# An antibody Fv against mannose-6-phosphate isomerase

The Fv covers a patch of strands and loops near the N-terminus of mannose-6-phosphate isomerase from unclassified Actinomycetes, along with neighbouring segments from later in the chain. All structures here are computed, and each outcome is a prediction drawn from the modelled interface rather than a measurement.

Target sequence: MGGLAQMDEVKAHVAHERDSEVEGWDGIVSWRTLLSADRTPTAGFTVGTAEIKAGSSVEGALHHHTHHEFYYFTSGNGSVYLDGVEEAVEPGAIVFVPGTMPHFVRNTGTETLCFLYAFATDEFAEVEYVFP

Starting design: VH: QVQLVQSGAEVKKPGASVKVSCKASGYTFTDYNMEWVRQAPRQGLEWMGEIFKNGKIKRLNQKFKDRVTMTRDTSTSTVYMELSSLRSEDTAVYYCARSKYGIPFDYWGQGTLVTVSS VL: DIVMTQTPLSLSVTPGQPASISCRSSQSLLDEEGDTYLYWYLHKPGQPPQLLIYEASNRFSGVPDRFSGSGSGTDFTLKISRVEAEDVGVYYCMQAFILLLTFGGGTKVEIK

In silico complex, binder last:
Amino acid sequence: MGGLAQMDEVKAHVAHERDSEVEGWDGIVSWRTLLSADRTPTAGFTVGTAEIKAGSSVEGALHHHTHHEFYYFTSGNGSVYLDGVEEAVEPGAIVFVPGTMPHFVRNTGTETLCFLYAFATDEFAEVEYVFP
Amino acid sequence: QVQLVQSGAEVKKPGASVKVSCKASGYTFTDYNMEWVRQAPRQGLEWMGEIFKNGKIKRLNQKFKDRVTMTRDTSTSTVYMELSSLRSEDTAVYYCARSKYGIPFDYWGQGTLVTVSS
Amino acid sequence: DIVMTQTPLSLSVTPGQPASISCRSSQSLLDEEGDTYLYWYLHKPGQPPQLLIYEASNRFSGVPDRFSGSGSGTDFTLKISRVEAEDVGVYYCMQAFILLLTFGGGTKVEIK
């Protein structure tokens, strides 16, 4: 309802990450929001790209949210913690995270870990991060 | 002109809670994260935590994670920090400061003195 | 935790003379892309703290060019080429390389 009130029409949209604002925490993780109903004429998906620095700490990174999420990894090497199990990821890997599942992403390599993230919801503000 | 105006000084007893407000003006409130930093008498600055610009993501110094709650209210452009179970060592000036990726703590509030004494 | 150590604890400087402040981190603040997560702040008496230098060497908007930052890895320096009366206060370095943000102990600068 709220997202639709800000955008009267859902329509085809083309974006590039270089044109999106960088957000995040210096030295740890950064991201760019590419599709979000409060910023683009889109619905059903909140999508962006993310970068995790080599050697960054995962302390405090464990979280969950009610929306389903997936990651698609494009460069670097890492792992994804999924409710007690840590799975290695490399470029081309895709990971589905069911809503409410505790998770975090770790850079296990020496290069920046880069991936796409997507939430099954209209806009980023609807995703409430719950930390233990 | 960017301005962060904090609530006034408070005197509390051990075991109580304090809630400090930080009202922002002069910029787009939802473009910036908000940090909380404190300085005890004759000591340096100690980072307490951060509430992200969407109000949903938070980072906390583990020292405080069980006692600190941060919230933000976009309708009033105000961030709040509540510290519970106060101890005498929590006597300090508490600052809010805004942050953006690449430029942390670029503008600060005037500080709020919280005194905890029996 | 990354410990930030500043020296000296205080400086008395004749107006117009240079000043130099050192900050050392307990581990490197340099990432794999060449970025350095070291920041300098000034807390003047009666005013909120203010950002001077971000990412080790970049002056923040409105900061006079007499302020410069340098260093990489673990050793960093803030220089004031000609100290003015308005530069009095406590200078802090800060790192944002890890989740727990930490500040140096501060360096008090006064005019003699």
């Amino acid at each position: 309802m709220g997202g639709l009130a800000q955008m009267d029409e859902v329509k085809a949209h083309v974006a590039h990450e270089r044109d999106s604002e960088v957000e995040g925490w210096d030295g740890i993780v950064s991201w760019r929001t590419l599709l979000s109903a409060d910023r683009t004429p889109t619905a059903g998906f909140t999508v962006g790209t993310a970068e995790i620095k080599a050697g960054s700490s995962v302390e405090g990174a464990l979280h969950h949210h009610t929306h389903h999420e997936f990651y698609y990894f494009t460069s670097g090497n890492g792992s994804v913690y999924l409710d007690g199990v840590e799975e290695a990821v490399e470029p081309g890997a895709i990971v589905f995270v069911p809503g409410t599942m505790p998770h975090f992403v770790r850079n296990t390599g020496t290069e920046t870990l880069c991936f796409l993230y997507a939430f099954a919801t209209d806009e980023f503000a609807e995703v409430e991060y719950v930390f233990p | 002109q960017v301005q962060l105006v904090q609530s006034g000084a408070e005197v509390k007893k051990p075991g109580a809670s304090v809630k400090v407000s930080c009202k922002a003006s002069g910029y787009t409130f939802t473009d910036y994260n908000m940090e909380w930093v404190r300085q005890a008498p004759r000591q340096g600055l100690e980072w307490m935590g951060e509430i992200f610009k969407n109000g949903k993501i938070k980072r906390l110094n583990q020292k405080f994670k069980d006692r600190v709650t941060m919230t933000r209210d976009t309708s009033t452009s105000t961030v709040y920090m509540e510290l519970s179970s106060l101890r005498s060592e929590d006597t300090a000036v508490y600052y809010c400061a805004r942050s953006k990726y690449g430029i942390p703590f670029d503008y600060w509030g005037q500080g709020t003195l919280v005194t905890v004494s029996s | 935790d990354i410990v930030m150590t500043q020296t000296p604890l205080s400086l008395s400087v004749t107006p117009g003379q240079p000043a130099s402040i050192s900050c050392r981190s307990s581990q490197s603040l340099l990432d794999e892309e060449g970025d350095t997560y070291l920041y300098w702040y000034l807390h003047k008496p009666g005013q909120p703290p203010q950002l001077l230098i971000y990412e080790a060497s970049n002056r923040f908007s409105g900061v006079p060019d007499r302020f410069s930052g340098s260093g990489s890895g673990t050793d960093f320096t803030l220089k004031i080429s000609r100290v003015e009366a308005e530069d009095v206060g406590v200078y802090y370095c800060m790192q944002a390389f890890i989740l727990l943000l930490t500040f140096g102990g501060g360096t008090k600068v006064e005019i003699k």

Numbering is sequential along each chain and follows no antibody scheme. Binder residues are marked heavy or light, and all others belong to the target. Each trial makes one swap in the parent sequence, the best design up to that point.

## CDR-L1 and CDR-L3

Trial 1 is light E33W, in CDR-L1. The glutamate forms a salt bridge with K53 and a hydrogen bond with T112, though it lies near the like charge of E51. The variant ranks far lower, and no reliable binding pose emerges. Losing both polar contacts and adding a bulky ring probably outweighs any relief from repulsion.

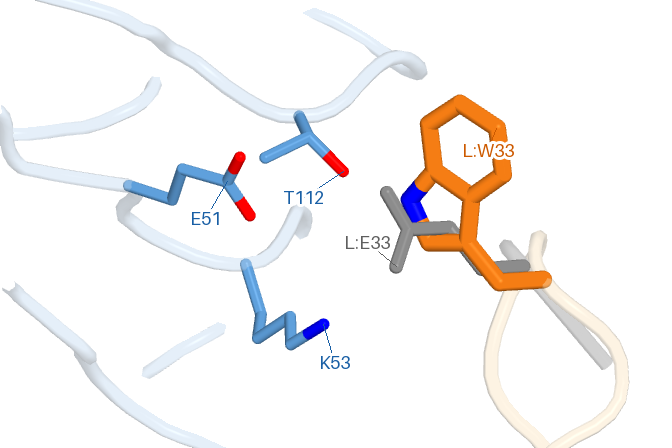
Light E33W is overlaid on the parent pose near E51, K53 and T112, with the old side chain gray, the new one orange and target residues blue. Each close-up shows one of several predicted models, with close polar atoms joined by dashes; the text follows the consensus of the predictions, so the two can differ.

Trial 2, light A96G, removes a CDR-L3 methyl group that only grazes D26 and G27. The swap is predicted to be tolerated, without gain. Glycine stays just as loosely in touch, suggesting that the methyl contributes little.

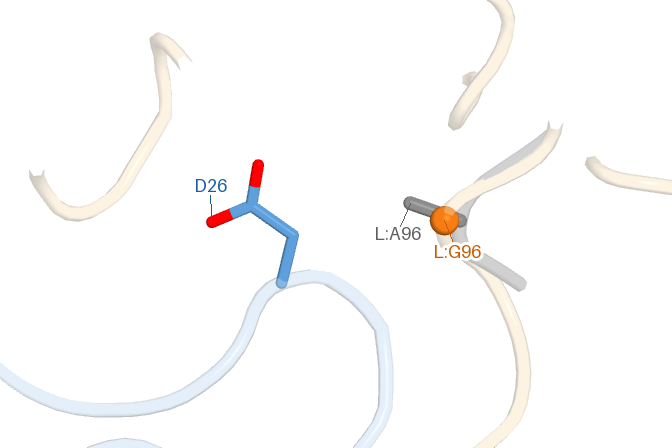
Light A96G is shown beside D26.

## CDR-H3 and the edge of CDR-H2

In trial 3, heavy I103D puts an acid in place of a CDR-H3 isoleucine that brushes D26. The ranking hardly moves. Aspartate makes equally faint contact, so its charge may be too far from D26 to matter.

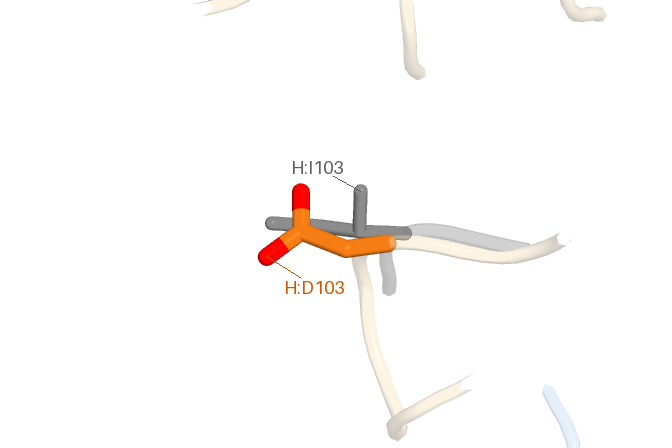
Heavy I103D is shown with no target residue near enough to draw.

Trial 4 is heavy G102N, at a glycine whose backbone hydrogen-bonds to D26. This variant is expected to be a much weaker binder. It cannot be placed on the target with confidence. A plausible reason is that the loop needs glycine's small size or backbone freedom to approach D26.

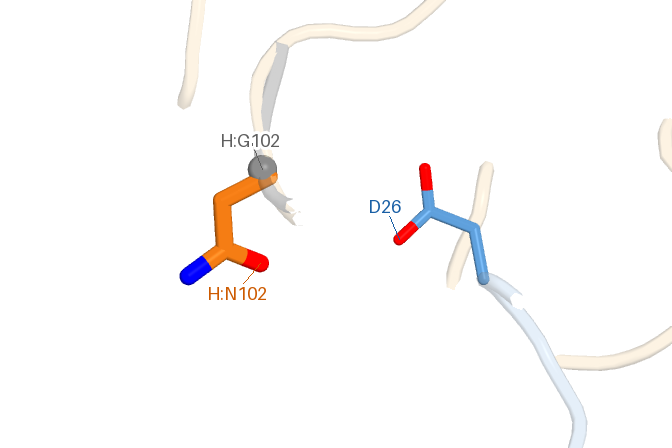
Heavy G102N is shown next to D26.

Trial 5, heavy N54L, replaces a CDR-H2 asparagine in marginal contact with F124. It ranks level with the parent sequence. Leucine skims R39 and F124, apparently burying too little surface to help. Elsewhere, light D31 gains packing against K53 while light E32 loses it against E111. The starting design remains the parent sequence.

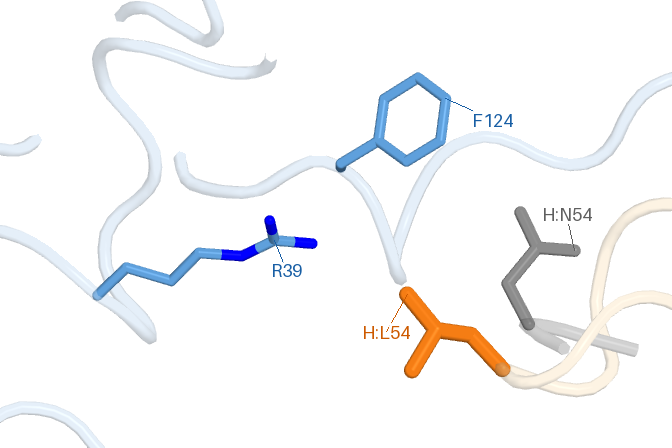
Heavy N54L is shown with R39 and F124.

## CDR-L3 along D26 to I28

Trial 6, light A96T, revisits the alanine that grazes D26 and G27. The swap is predicted to be advantageous and is carried forward. Threonine packs against D26 and hydrogen-bonds to its backbone, and light D31 adds packing with K53. Since glycine and alanine rank alike here, the benefit likely comes from a side chain that reaches the target and offers it a hydroxyl.

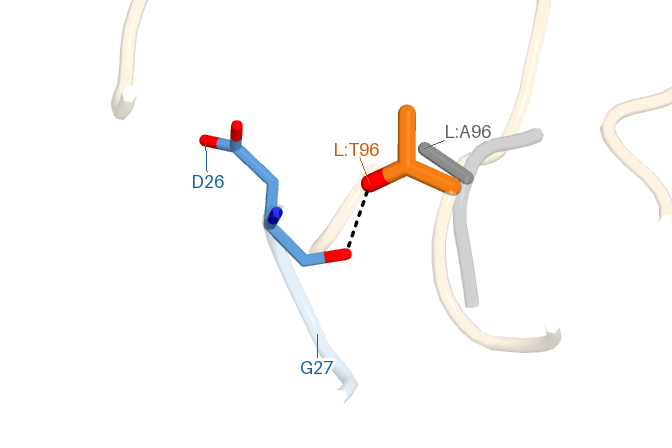
Light A96T is shown with D26 and G27.

In trial 7, light F97N removes a ring that rests on G27. The predicted binding is about the same, and the swap is not kept. Asparagine only brushes G27, I28 and S57. Light E32 loses its K53 packing and trades a bond to the A54 backbone for one to the E111 backbone. Light L99 gains packing on I28, and light E33 is no longer close to E51, so gains and losses may cancel.

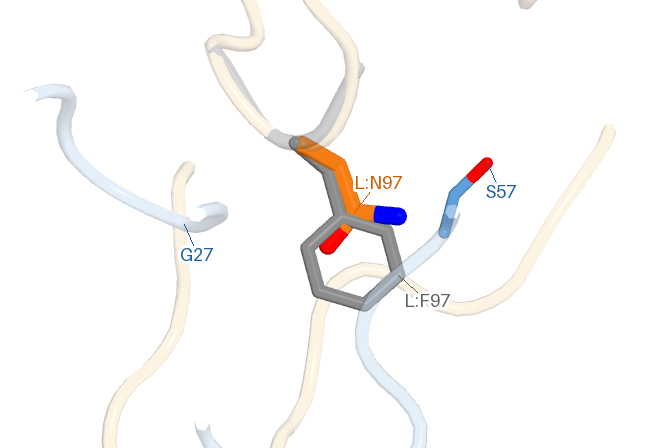
Light F97N is shown near G27 and S57, with the old binder overlaid on the new pose.

Trial 8 is light I98E, at an isoleucine that scarcely reaches I28. The variant ranks higher and becomes the parent sequence. Glutamate has only slight contact with I28 and S57, which does not explain the result. Its neighbour light L99 gains packing against W25 and I28, so the effect may come through how the loop sits.

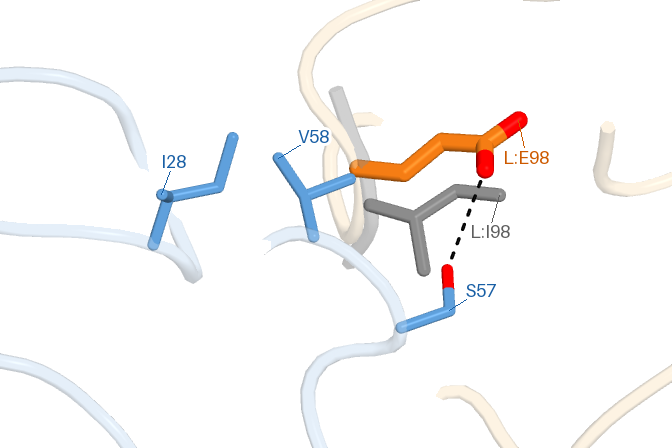
Light I98E is shown with I28, S57 and V58.

## The tyrosines near D26 and the rim near F124

Trial 9, heavy Y101K, replaces a CDR-H3 tyrosine that lies across V22, E23, G24, W25, D26 and S30. The result is expected to be a weaker binder. Lysine keeps the packing with V22, E23 and S30 and forms a salt bridge to D26, but covers less of the strand. Light T96 also loses its bond to the D26 backbone, and light F97 its packing on G27. The charge pair seems a poor substitute for the ring's broad face.

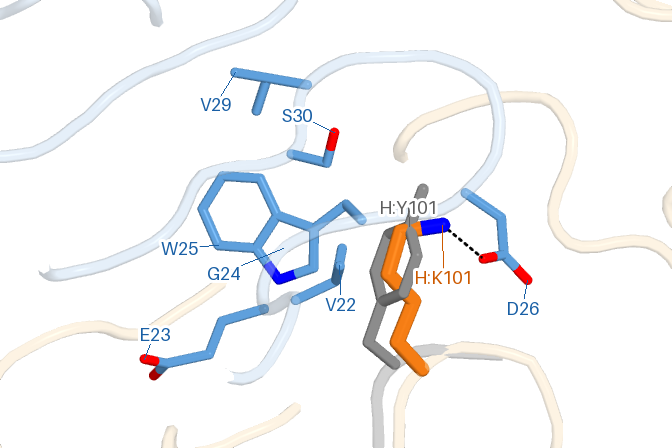
Heavy Y101K is shown against V22 through D26, V29 and S30.

Trial 10, heavy N54S, shortens the asparagine at the fringe of F124. The ranking is essentially unchanged. Serine has no persistent target contact, and together with the leucine result this suggests that little depends on this side chain.

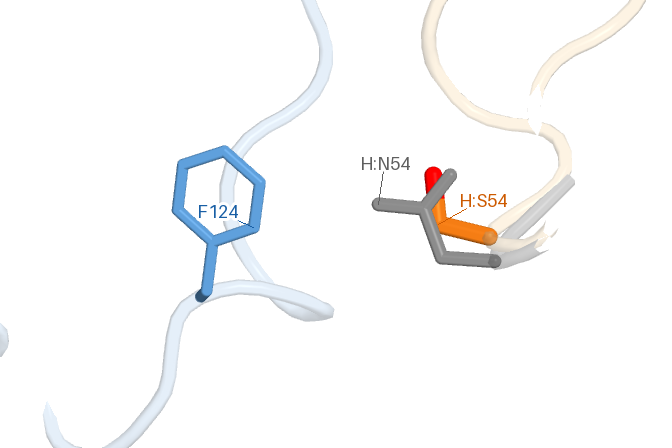
Heavy N54S is shown near F124.

Trial 11 is heavy Y101Q, again at the tyrosine spanning V22 through D26 and S30. The swap is predicted to be damaging. Glutamine packs against V22 and E23 and hydrogen-bonds to D26 and the G24 backbone, while light T96 loses its packing on D26. Both replacements add polar contacts yet rank lower, which points to wide aromatic packing as the tyrosine's main contribution.

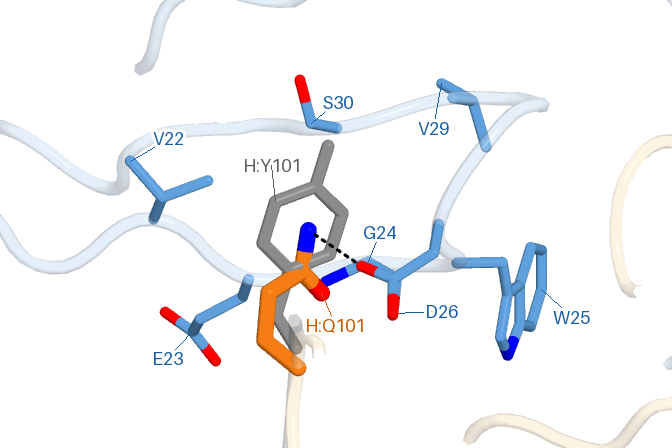
Heavy Y101Q is shown against V22 through D26, V29 and S30.

In trial 12, light Y37T replaces a CDR-L1 tyrosine that covers D26 and G27. This variant ranks lower. Threonine reaches D26 alone, and packing is also lost between light T96 and D26 and between light F97 and G27. The ring probably helps seat CDR-L3 as well as covering the target loop. The parent sequence is still that of trial 8.

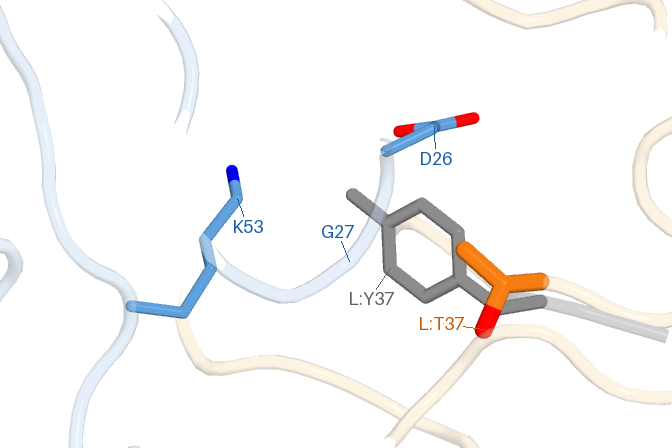
Light Y37T is shown with D26, G27 and K53.

## The light-chain loops and CDR-H2

Trial 13 is light E32S. The glutamate packs against K53, A54, E111 and T112, with hydrogen bonds to the T112 side chain and the backbones of A54 and T112. The swap is predicted to be tolerated, with no advantage. Serine merely skirts A54 and T110 through T112. The contacts do not explain why so much can be lost, although polar bonds at an exposed edge often gain little over bonds to water.

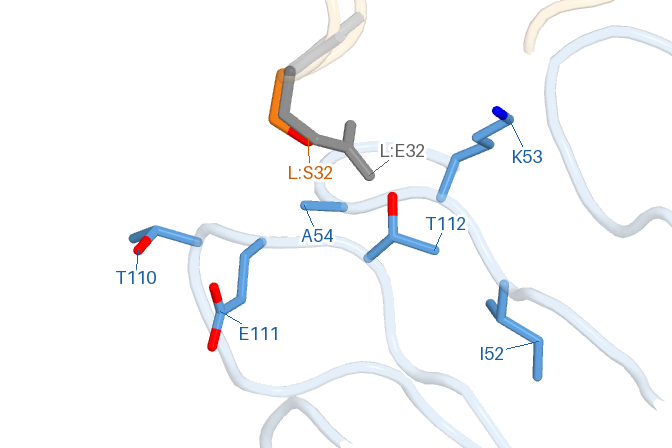
Light E32S is shown with I52 through A54 and T110 through T112.

Trial 14, heavy R59E, reverses the charge of a CDR-H2 arginine lying against W25. The variant is expected to be a far weaker binder, and its pose is uncertain. Arginine's flat, positive group suits a tryptophan ring, whereas glutamate probably forfeits that contact and brings negative charge to an already acidic surface.

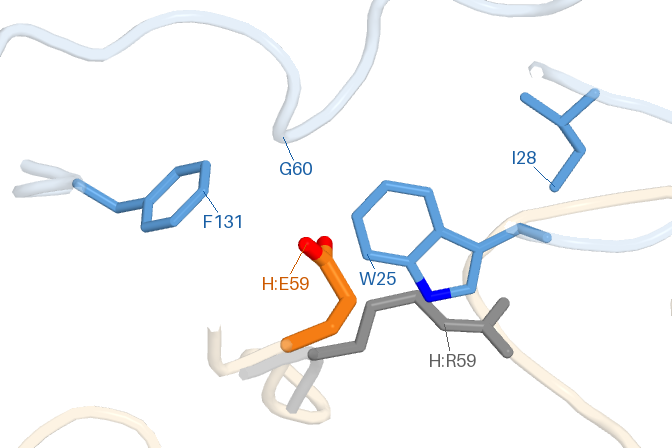
Heavy R59E is shown with W25, I28, G60 and F131.

In trial 15, heavy K53N replaces a lysine that forms salt bridges with E21 and E23 and packs against the latter. It ranks alongside the parent sequence. Asparagine hydrogen-bonds to E23, which may be enough to offset the lost charge pairs.

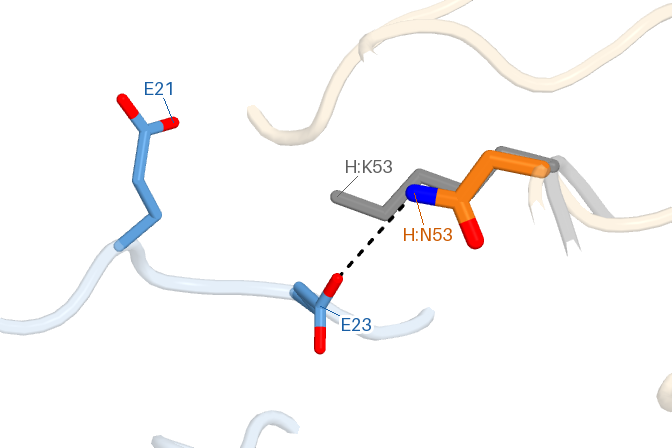
Heavy K53N is shown with E21 and E23.

Trial 16, light L99V, shortens a CDR-L3 leucine nestled against W25, I28 and V58. Predicted binding barely changes. Valine has only glancing contact with I28, S57 and P132. The leucine's packing therefore looks dispensable, which also casts doubt on it as the explanation for trial 8.

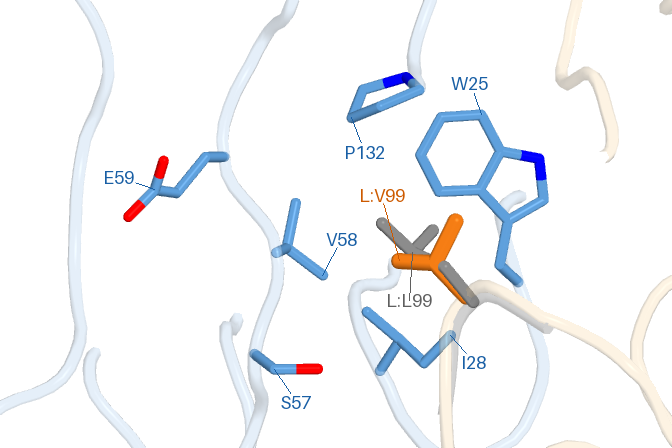
Light L99V is shown with W25, I28, S57 through E59 and P132.

Trial 17 makes heavy K56N in the same parent sequence, where this CDR-H2 lysine leans on A125. The variant is expected to be a stronger binder and is kept. Asparagine retains the A125 packing and hydrogen-bonds to the backbones of F124 and V127, while its own backbone pairs with that of Y129. Heavy N54 gains packing on A125, and light L99 on G60 and A61. The short amide likely suits the available main-chain groups and lets the loop settle closer.

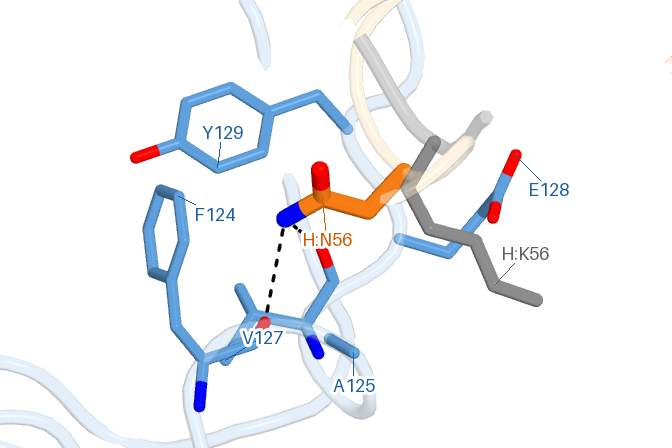
Heavy K56N is shown with F124, A125 and V127 through Y129.

## The interface as a whole

The best design combines light A96T, light I98E and heavy K56N. It ranks far higher than the start, and its interface is predicted with confidence.

Final design: VH: QVQLVQSGAEVKKPGASVKVSCKASGYTFTDYNMEWVRQAPRQGLEWMGEIFKNGNIKRLNQKFKDRVTMTRDTSTSTVYMELSSLRSEDTAVYYCARSKYGIPFDYWGQGTLVTVSS VL: DIVMTQTPLSLSVTPGQPASISCRSSQSLLDEEGDTYLYWYLHKPGQPPQLLIYEASNRFSGVPDRFSGSGSGTDFTLKISRVEAEDVGVYYCMQTFELLLTFGGGTKVEIK

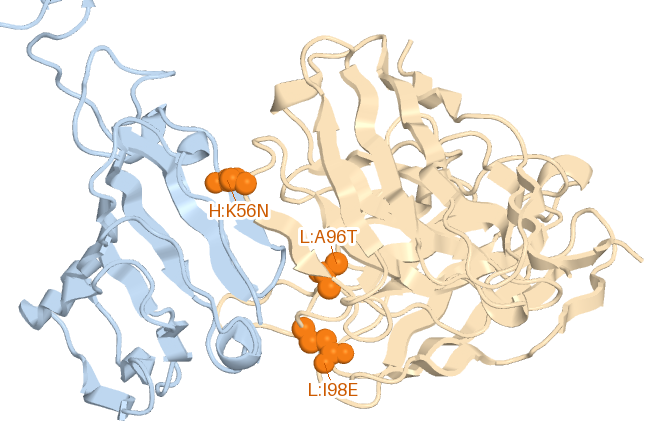
The final complex is shown with the target pale blue, the binder pale orange and side chains that differ from the start as orange spheres.

The predictions favor a binder that fits closely around W25, D26 and G27. That means aromatic rings at heavy Y101 and light Y37, glycine at heavy 102, and arginine at heavy 59 against W25. Heavy E50, F52 and I57 also contact the target's tryptophans, though no trial tests them. To one side, light E33 supplies an acid for K53.

Short polar side chains are favored where they can reach target backbone, as light T96 does at D26 and heavy N56 at F124 and V127. Glutamate is preferred to isoleucine at light 98, for reasons that remain unclear. Heavy 53, 54 and 103 and light 32, 97 and 99 accept the swaps tried, even where contacts are lost. The predictions argue against replacing either tyrosine with a non-aromatic polar residue, adding a side chain at heavy 102, putting a bulky ring at light 33, or reversing the charge at heavy 59.